Mutating an antibody Fv against a Campylobacteraceae cell division protein

The target is a cell division protein from Campylobacteraceae: MNQNEINDLMYEVSVLLEAVLYFAGVDKKYLRKAAEVYVEMIDEALDDKDLKGVDEVIEVVKFLKADHPEFFKK

The starting Fv, numbered sequentially along each chain, is: VH: QVQLVQSGAEVKKPGASVKVSCKAFGYTFTDYYMHWVRQAPGQGLEWVGWINAKKGHTRYAQKFQGRVTMTRDTSISTAYMELSRLRSDDTAVYYCARVKMRNNYDDLSWGQGTMVTVSS VL: DIQMTQSPSSVSASVGDRVTIACQASQYIWFLLNWYQQRPGKAPQLLIYKASKLKSGVPSRFSGSGSGTDFTLTINSLQPEDFATYYCQQYLRFSKTFGGGTKLEIK

Here is the predicted structure of the unmutated complex.
């Protein structure tokens, strides 16, 4: 897989992450910022856990909601 | 003033272990991860691992898994790195570095480094 | 662990030159990349975090760009104090691997 194909695939992943955050309750105006913060806090959210697959994402979103309630719709 | 003070240089033989300390001053020790990074003479930087100072959780680079143990004592604001089964290619300067929670590198600080020499 | 490939391994340049250093990640790391400067015998110093954010106190002639897998450090108008070795580091989850370094030599 070349770099263009990797970048195209990762664009799709990033858009899907924003969609996950939207349906988890993130206000549209914060979607880009929430996705950035999501990737920055993966370490800490999972630092004592051996989670795999979707459970990793669920745990990081829970951590994000607790740490940044201002991103979420009231 | 923030300061990370590391223990002194060590000379070890192959097969031995070494334990390097890093004492923190001037900040809330438990708000940070302590990272350990080494540099062999004339070589690049190599990440060894981190410890969550508050919770004691650790992650190690795969290369060191099974040989390194990182601990801390919050009562004296000190982090430790122990490397076992030493070999000559473990000769390096070992640095501690603090990184604030949430991968916040904004106030990253380094210790002065500890030279560990492994020779027969 | 994520591998970081840094190029060139060394570069010679004159004061006033523009120097560009590249770093490539073996997998997608978003924007989670640091750039460091290291002088001989000293601990590394952070220049840039989040691929493009200048650390407080770092001169504006330093800039970072890129995201995903391809990243660039640029030094505009090279100064004598910029003689050093430069490292990239990814900090996506768990491992925090460094690039091999680029030694910048002043002609």
């Amino acid at each position: 897989m070349n770099q263009n194909e990797i970048n195209d695939l990762m664009y799709e992943v990033s858009v899907l992450l924003e969609a996950v955050l939207y349906f988890a309750g993130v206000d549209k105006k914060y979607l880009r910022k929430a996705a950035e913060v999501y990737v920055e806090m993966i370490d800490e959210a999972l630092d004592d856990k051996d989670l795999k697959g979707v459970d990793e994402v669920i745990e990081v979103v829970k951590f994000l909601k607790a740490d940044h309630p201002e991103f979420f719709k009231k | 003033q923030v300061q990370l003070v590391q223990s002194g240089a060590e000379v070890k033989k192959p097969g031995a272990s070494v334990k390097v300390s890093c004492k923190a001053f001037g900040y809330t020790f438990t708000d940070y991860y302590m990272h350990w990074v080494r540099q062999a003479p004339g070589q690049g930087l190599e990440w060894v691992g981190w410890i969550n100072a508050k919770k004691g959780h650790t992650r190690y680079a795969q290369k060191f898994q099974g040989r390194v143990t990182m601990t801390r004592d919050t009562s004296i604001s000190t982090a430790y790195m122990e490397l076992s089964r030493l070999r000559s290619d473990d000769t390096a300067v070992y640095y501690c570095a603090r990184v604030k929670m949430r991968n916040n590198y904004d106030d990253l600080s380094w210790g002065q480094g500890t030279m560990v020499t492994v020779s027969s | 662990d994520i591998q970081m490939t840094q190029s060139p391994s060394s570069v010679s340049a004159s004061v006033g030159d523009r120097v560009t250093i590249a770093c490539q990640a073996s997998q997608y790391i978003w924007f989670l990349l640091n750039w460091y400067q290291q002088r001989p015998g000293k601990a590394p110093q952070l220049l840039i975090y989040k691929a493009s954010k200048l650390k407080s106190g770092v001169p504006s002639r330093f800039s970072g760009s890129g995201s995903g897998t391809d990243f660039t450090l640029t030094i505009n108008s090279l100064q004598p104090e910029d003689f050093a070795t430069y490292y990239c580091q990814q900090y996506l989850r768990f491992s925090k691997t460094f690039g091999g370094g680029t030694k910048l030599e002043i002609k």

Every structure and binding outcome here is a prediction, with no measured affinity behind it.

Heavy N103 hydrogen-bonds to target D43 and the E40 backbone, while light F31 rests on target E36, V39 and E40. Can we make heavy N103→Y and light F31→M without losing binding? No, predicted binding drops. Tyrosine keeps only the D43 bond and methionine misses V39; either loss may matter.

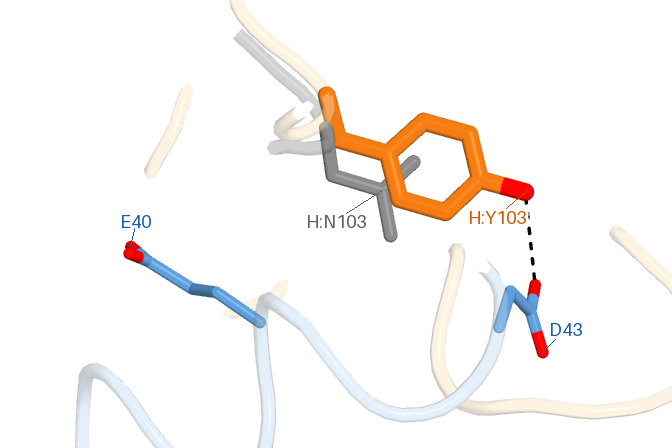
Heavy N103→Y near target E40 and D43, with the old side chain gray, the new orange and the target blue. Here and below, any dashes link polar atoms that lie close in one sampled model; only those that persist from model to model count as bonds in the text.

Heavy R102 forms salt bridges with target E44 and D67 and touches M41 and F63. Light W30 covers target M10, V13, S14 and V39. Is heavy R102→F with light W30→S beneficial, detrimental or neutral? Detrimental, by prediction. Phenylalanine cannot form the bridges, and serine leaves the largely hydrophobic patch almost uncovered.

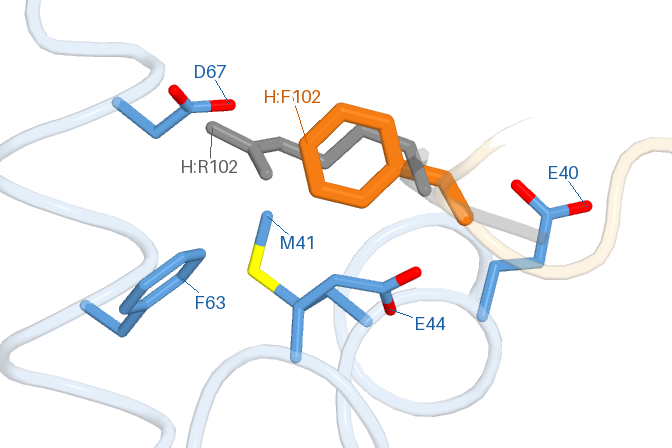
Heavy R102→F near target M41, E44, F63 and D67.

Heavy R59 hydrogen-bonds to the target backbone at L46 and K49, and light W30 covers the same patch. Would heavy R59→N with light W30→F change binding relative to the parent sequence, the best design so far? No, predicted binding is essentially unchanged, so the parent sequence stays. Asparagine loses the bonds and phenylalanine keeps only target M10 and V39; the contacts do not explain this tolerance.

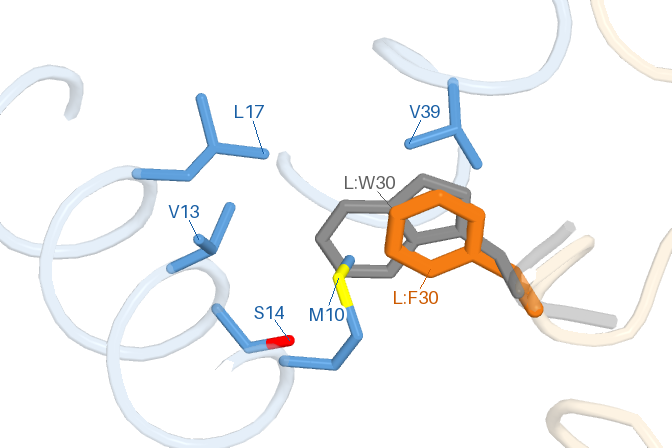
Light W30→F near target M10, V13, S14 and V39.

In CDR-L3, light R93 touches target I42 and pairs with E56, while light F94 touches target L46. Can we make light R93→K and F94→Y without losing binding? Yes, predicted binding improves, and both carry forward. Lysine keeps arginine's contacts and adds target D43. Tyrosine retains L46 and hydrogen-bonds to E56, plausibly helping by giving that carboxylate another partner.

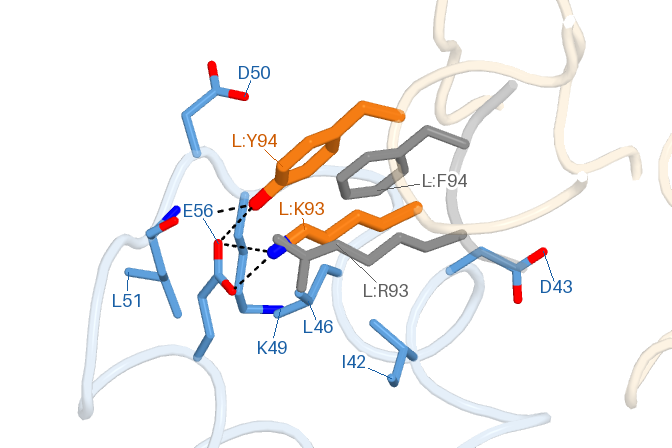
Light R93→K and F94→Y near target I42, D43, L46 and E56.

Heavy H57 hydrogen-bonds to target D47 and touches D48; heavy N103 bonds to target E40, D43 and E44. Is heavy H57→N with N103→G beneficial, detrimental or neutral? Beneficial, as modelled, and both join the parent sequence. Heavy N57 bonds to both the backbone and side chain of target D47, and heavy K55 gains salt bridges to target D47 and D48. These CDR-H2 gains may outweigh glycine's lost contacts.

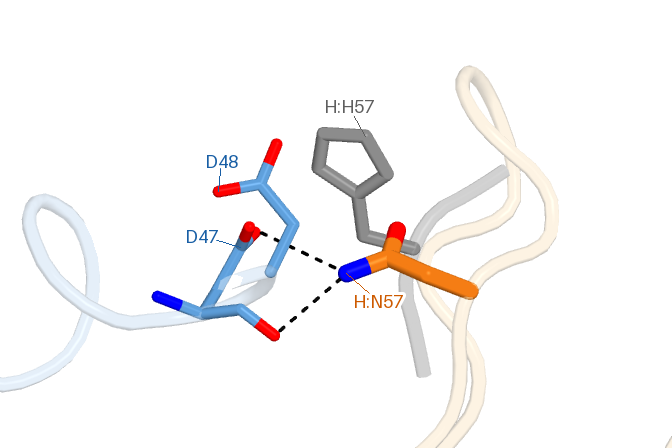
Heavy H57→N near target D47 and D48.

Heavy M101 grazes target E44, and light W30 now lies on target V13, L17 and V39. Would heavy M101→Y with light W30→F change binding? Yes, it is predicted to be far weaker. Tyrosine presses on E44, phenylalanine meets target M10 and V39, the binder shifts, and heavy R102 loses its backbone bond to E44. Since light W30→F is tolerated in an earlier pairing, crowding by tyrosine is the likelier cause.

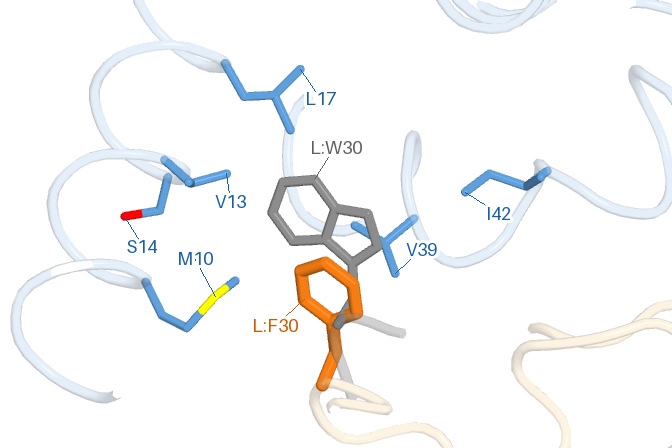
Light W30→F near target M10, V13, L17 and V39.

Light F31 touches target V39 and E40; light K93 touches target I42 and pairs with E56. Can we make light F31→Y and K93→N without losing binding? No, binding is expected to fall. Tyrosine gains hydrogen bonds to target E36 and E40 but leaves V39. E56 loses both its salt bridge and its bond from light Y94, probably the greater cost.

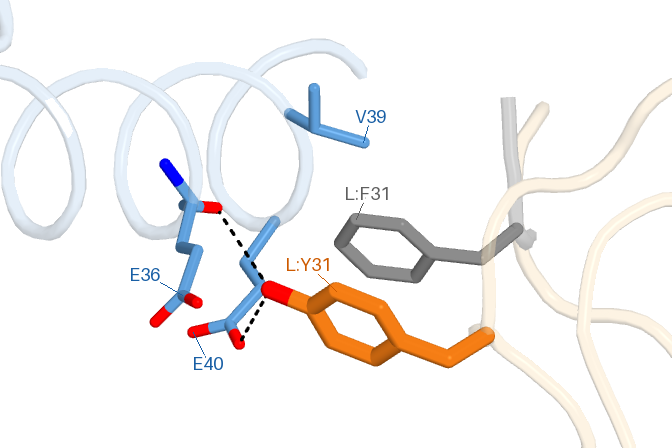
Light F31→Y near target E36, V39 and E40.

Heavy Y33 lies against and hydrogen-bonds to target D47, while light L32 touches target V39. Is heavy Y33→I with light L32→I beneficial, detrimental or neutral? The prediction is detrimental. Light I32 still reaches V39, but heavy I33 makes no lasting contact, which points to the missing tyrosine.

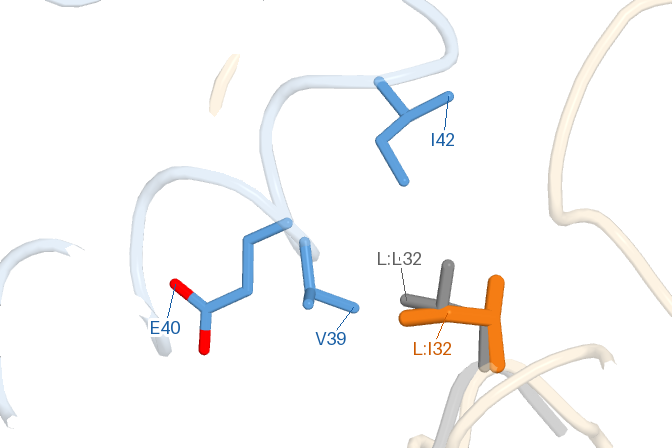
Light L32→I near target V39, E40 and I42.

Heavy W50 rests against target D47, and light Y28 against target M10. Would heavy W50→K with light Y28→I change binding? Yes, predicted binding is stronger, and this candidate becomes the parent sequence. Lysine forms salt bridges with target D43 and D47, while isoleucine nestles among target I6, L9 and M10. Each suits its surroundings, apparently offsetting D47's lost bonds to heavy Y33, N52 and K55.

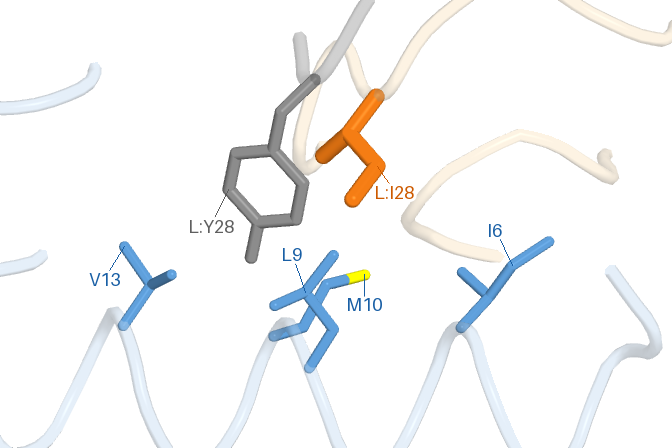
Light Y28→I near target I6, L9, M10 and V13.

Heavy R102 bridges target E44 and D67 and touches F63; light K50 pairs with target E40. Can we make heavy R102→N and light K50→R without losing binding? No, computed binding declines. Light R50 adds a salt bridge to target E36, but the short, neutral asparagine only brushes E44, probably giving up more than is gained.

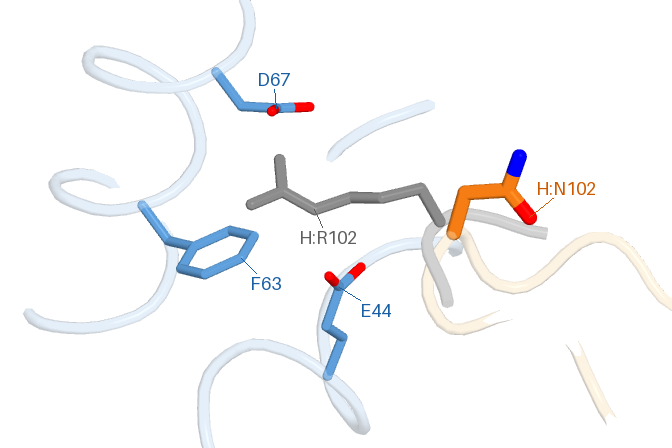
Heavy R102→N near target E44, F63 and D67.

In CDR-L1, light W30 covers target M10, V13 and V39, and light F31 covers target E36, V39 and E40. Is light W30→I with F31→V beneficial, detrimental or neutral? Detrimental, in the model. Isoleucine keeps only V39 and valine loses touch, suggesting that these smaller branched side chains cannot reach across the helices.

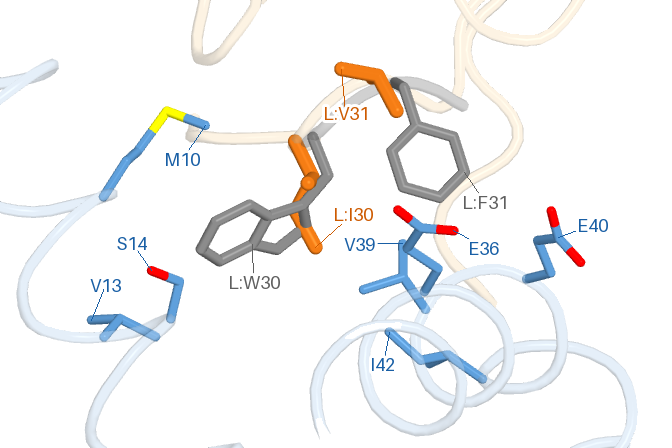
Light W30→I and F31→V near target M10, V13, E36, V39 and E40.

Heavy K50 bridges target D43 and D47, while light Y94 hydrogen-bonds to target D43 and E56. Would heavy K50→W with light Y94→R change binding? No, predicted binding is about the same, and neither mutation is kept. Tryptophan rests on D47, which regains heavy Y33, N52 and K55 as partners, and arginine trades E56 for a salt bridge with target D50. Gains and losses seem to cancel.

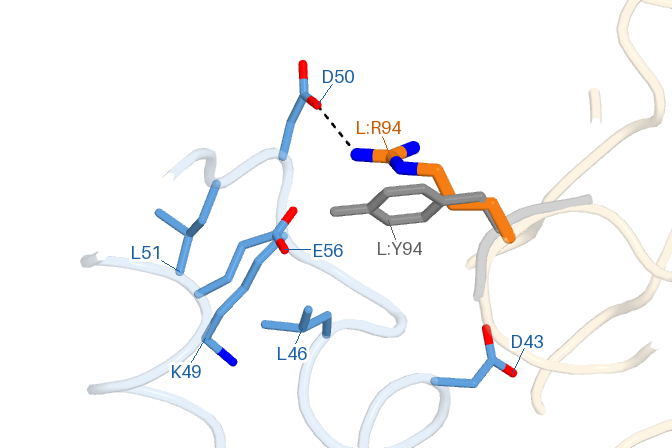
Light Y94→R near target D43, D50 and E56.

Heavy R59 bonds to the target backbone at L46, D47 and K49 and pairs with D50; light K50 pairs with target E40. Can we make heavy R59→K and light K50→R without losing binding? No, modelled binding weakens. Heavy K59 merely touches D47, while light R50 again adds target E36 and some other light-chain packing is lost. Blame is uncertain, since the earlier candidate lacking heavy R59 holds steady.

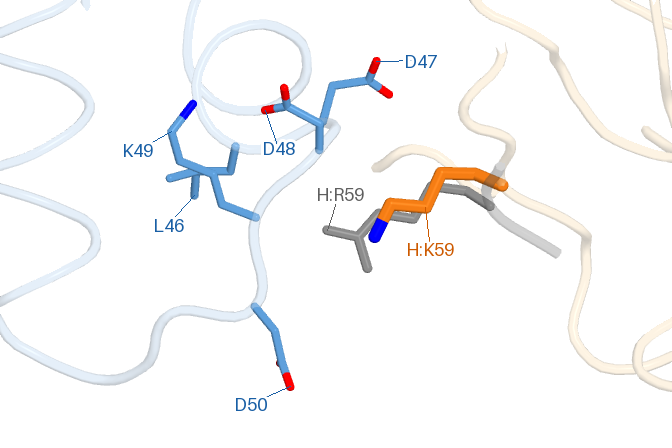
Heavy R59→K near target L46, D47, K49 and D50.

Heavy K55 pairs with target D48, and heavy N57 hydrogen-bonds to target D47. Is heavy K55→A with N57→R beneficial, detrimental or neutral? It is predicted to be detrimental. Alanine reaches nothing and arginine takes over the D48 salt bridge. The likely cost is the loss of asparagine's bonds and of heavy R59's hold on the target backbone.

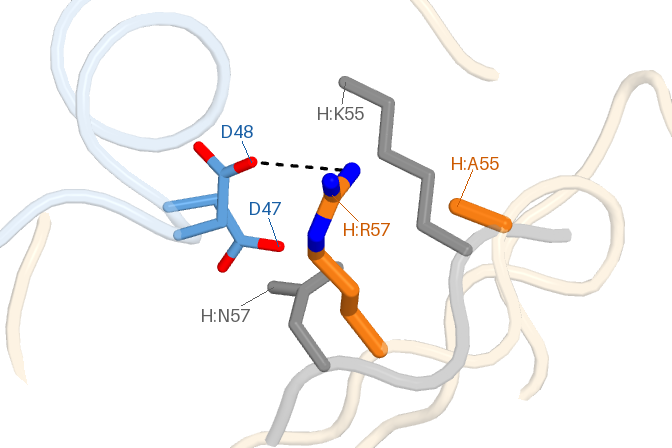
Heavy K55→A and N57→R near target D47 and D48.

Heavy K50 bridges target D43 and D47, and heavy N57 bonds to D47's backbone and side chain. Would heavy K50→W with N57→H change binding? Yes, predicted binding is far weaker. Both rings lie against D47 and histidine bonds to it, as heavy Y33 and N52 do again. But the lysine's bridges, the backbone bond and heavy K55's pairing with target D48 vanish. Since heavy K50→W is tolerated with light Y94→R, histidine or the combination may be responsible.

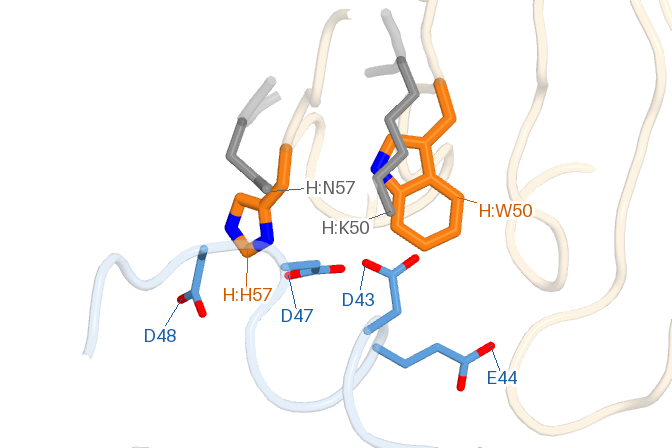
Heavy K50→W and N57→H near target D43, E44, D47 and D48.

The best design carries heavy W50→K, H57→N and N103→G with light Y28→I, R93→K and F94→Y. It has a confidently modelled interface and is predicted to bind far better than the start: VH: QVQLVQSGAEVKKPGASVKVSCKAFGYTFTDYYMHWVRQAPGQGLEWVGKINAKKGNTRYAQKFQGRVTMTRDTSISTAYMELSRLRSDDTAVYYCARVKMRGNYDDLSWGQGTMVTVSS VL: DIQMTQSPSSVSASVGDRVTIACQASQIIWFLLNWYQQRPGKAPQLLIYKASKLKSGVPSRFSGSGSGTDFTLTINSLQPEDFATYYCQQYLKYSKTFGGGTKLEIK

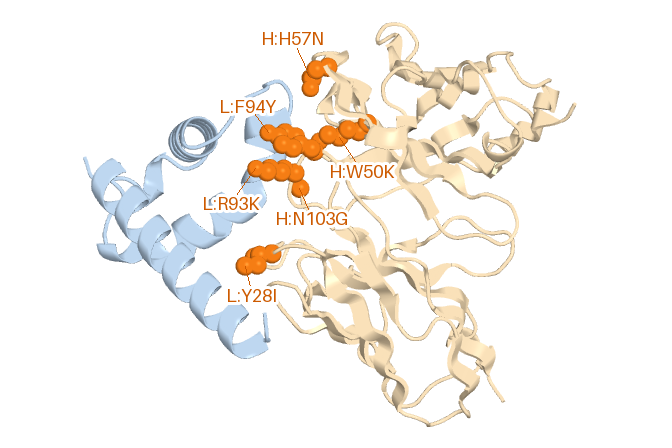
The final complex, with the target pale blue, the binder pale orange and the mutated side chains as orange spheres.

The predictions favor positive charges and hydrogen-bond donors against the target's acidic surface. Heavy Y33, K50, K55, N57 and R59 engage the stretch from target D43 to D50, long heavy R102 spans target E44 and D67, and light K93 and Y94 share target E56. They also favor nonpolar side chains on the hydrophobic helical patch: aliphatic light I28 on target I6, L9 and M10, and aromatics at light 30 and 31 around target V13 and V39.

Because mutations come in pairs, individual roles remain inferences. Still, the predictions argue against removing charge at heavy 102 or light 93, dropping the rings at heavy 33 or light 30 and 31, and adding bulk at heavy 57, 101 or 103. An extra salt bridge, as light R50 shows, need not make up for contacts lost elsewhere.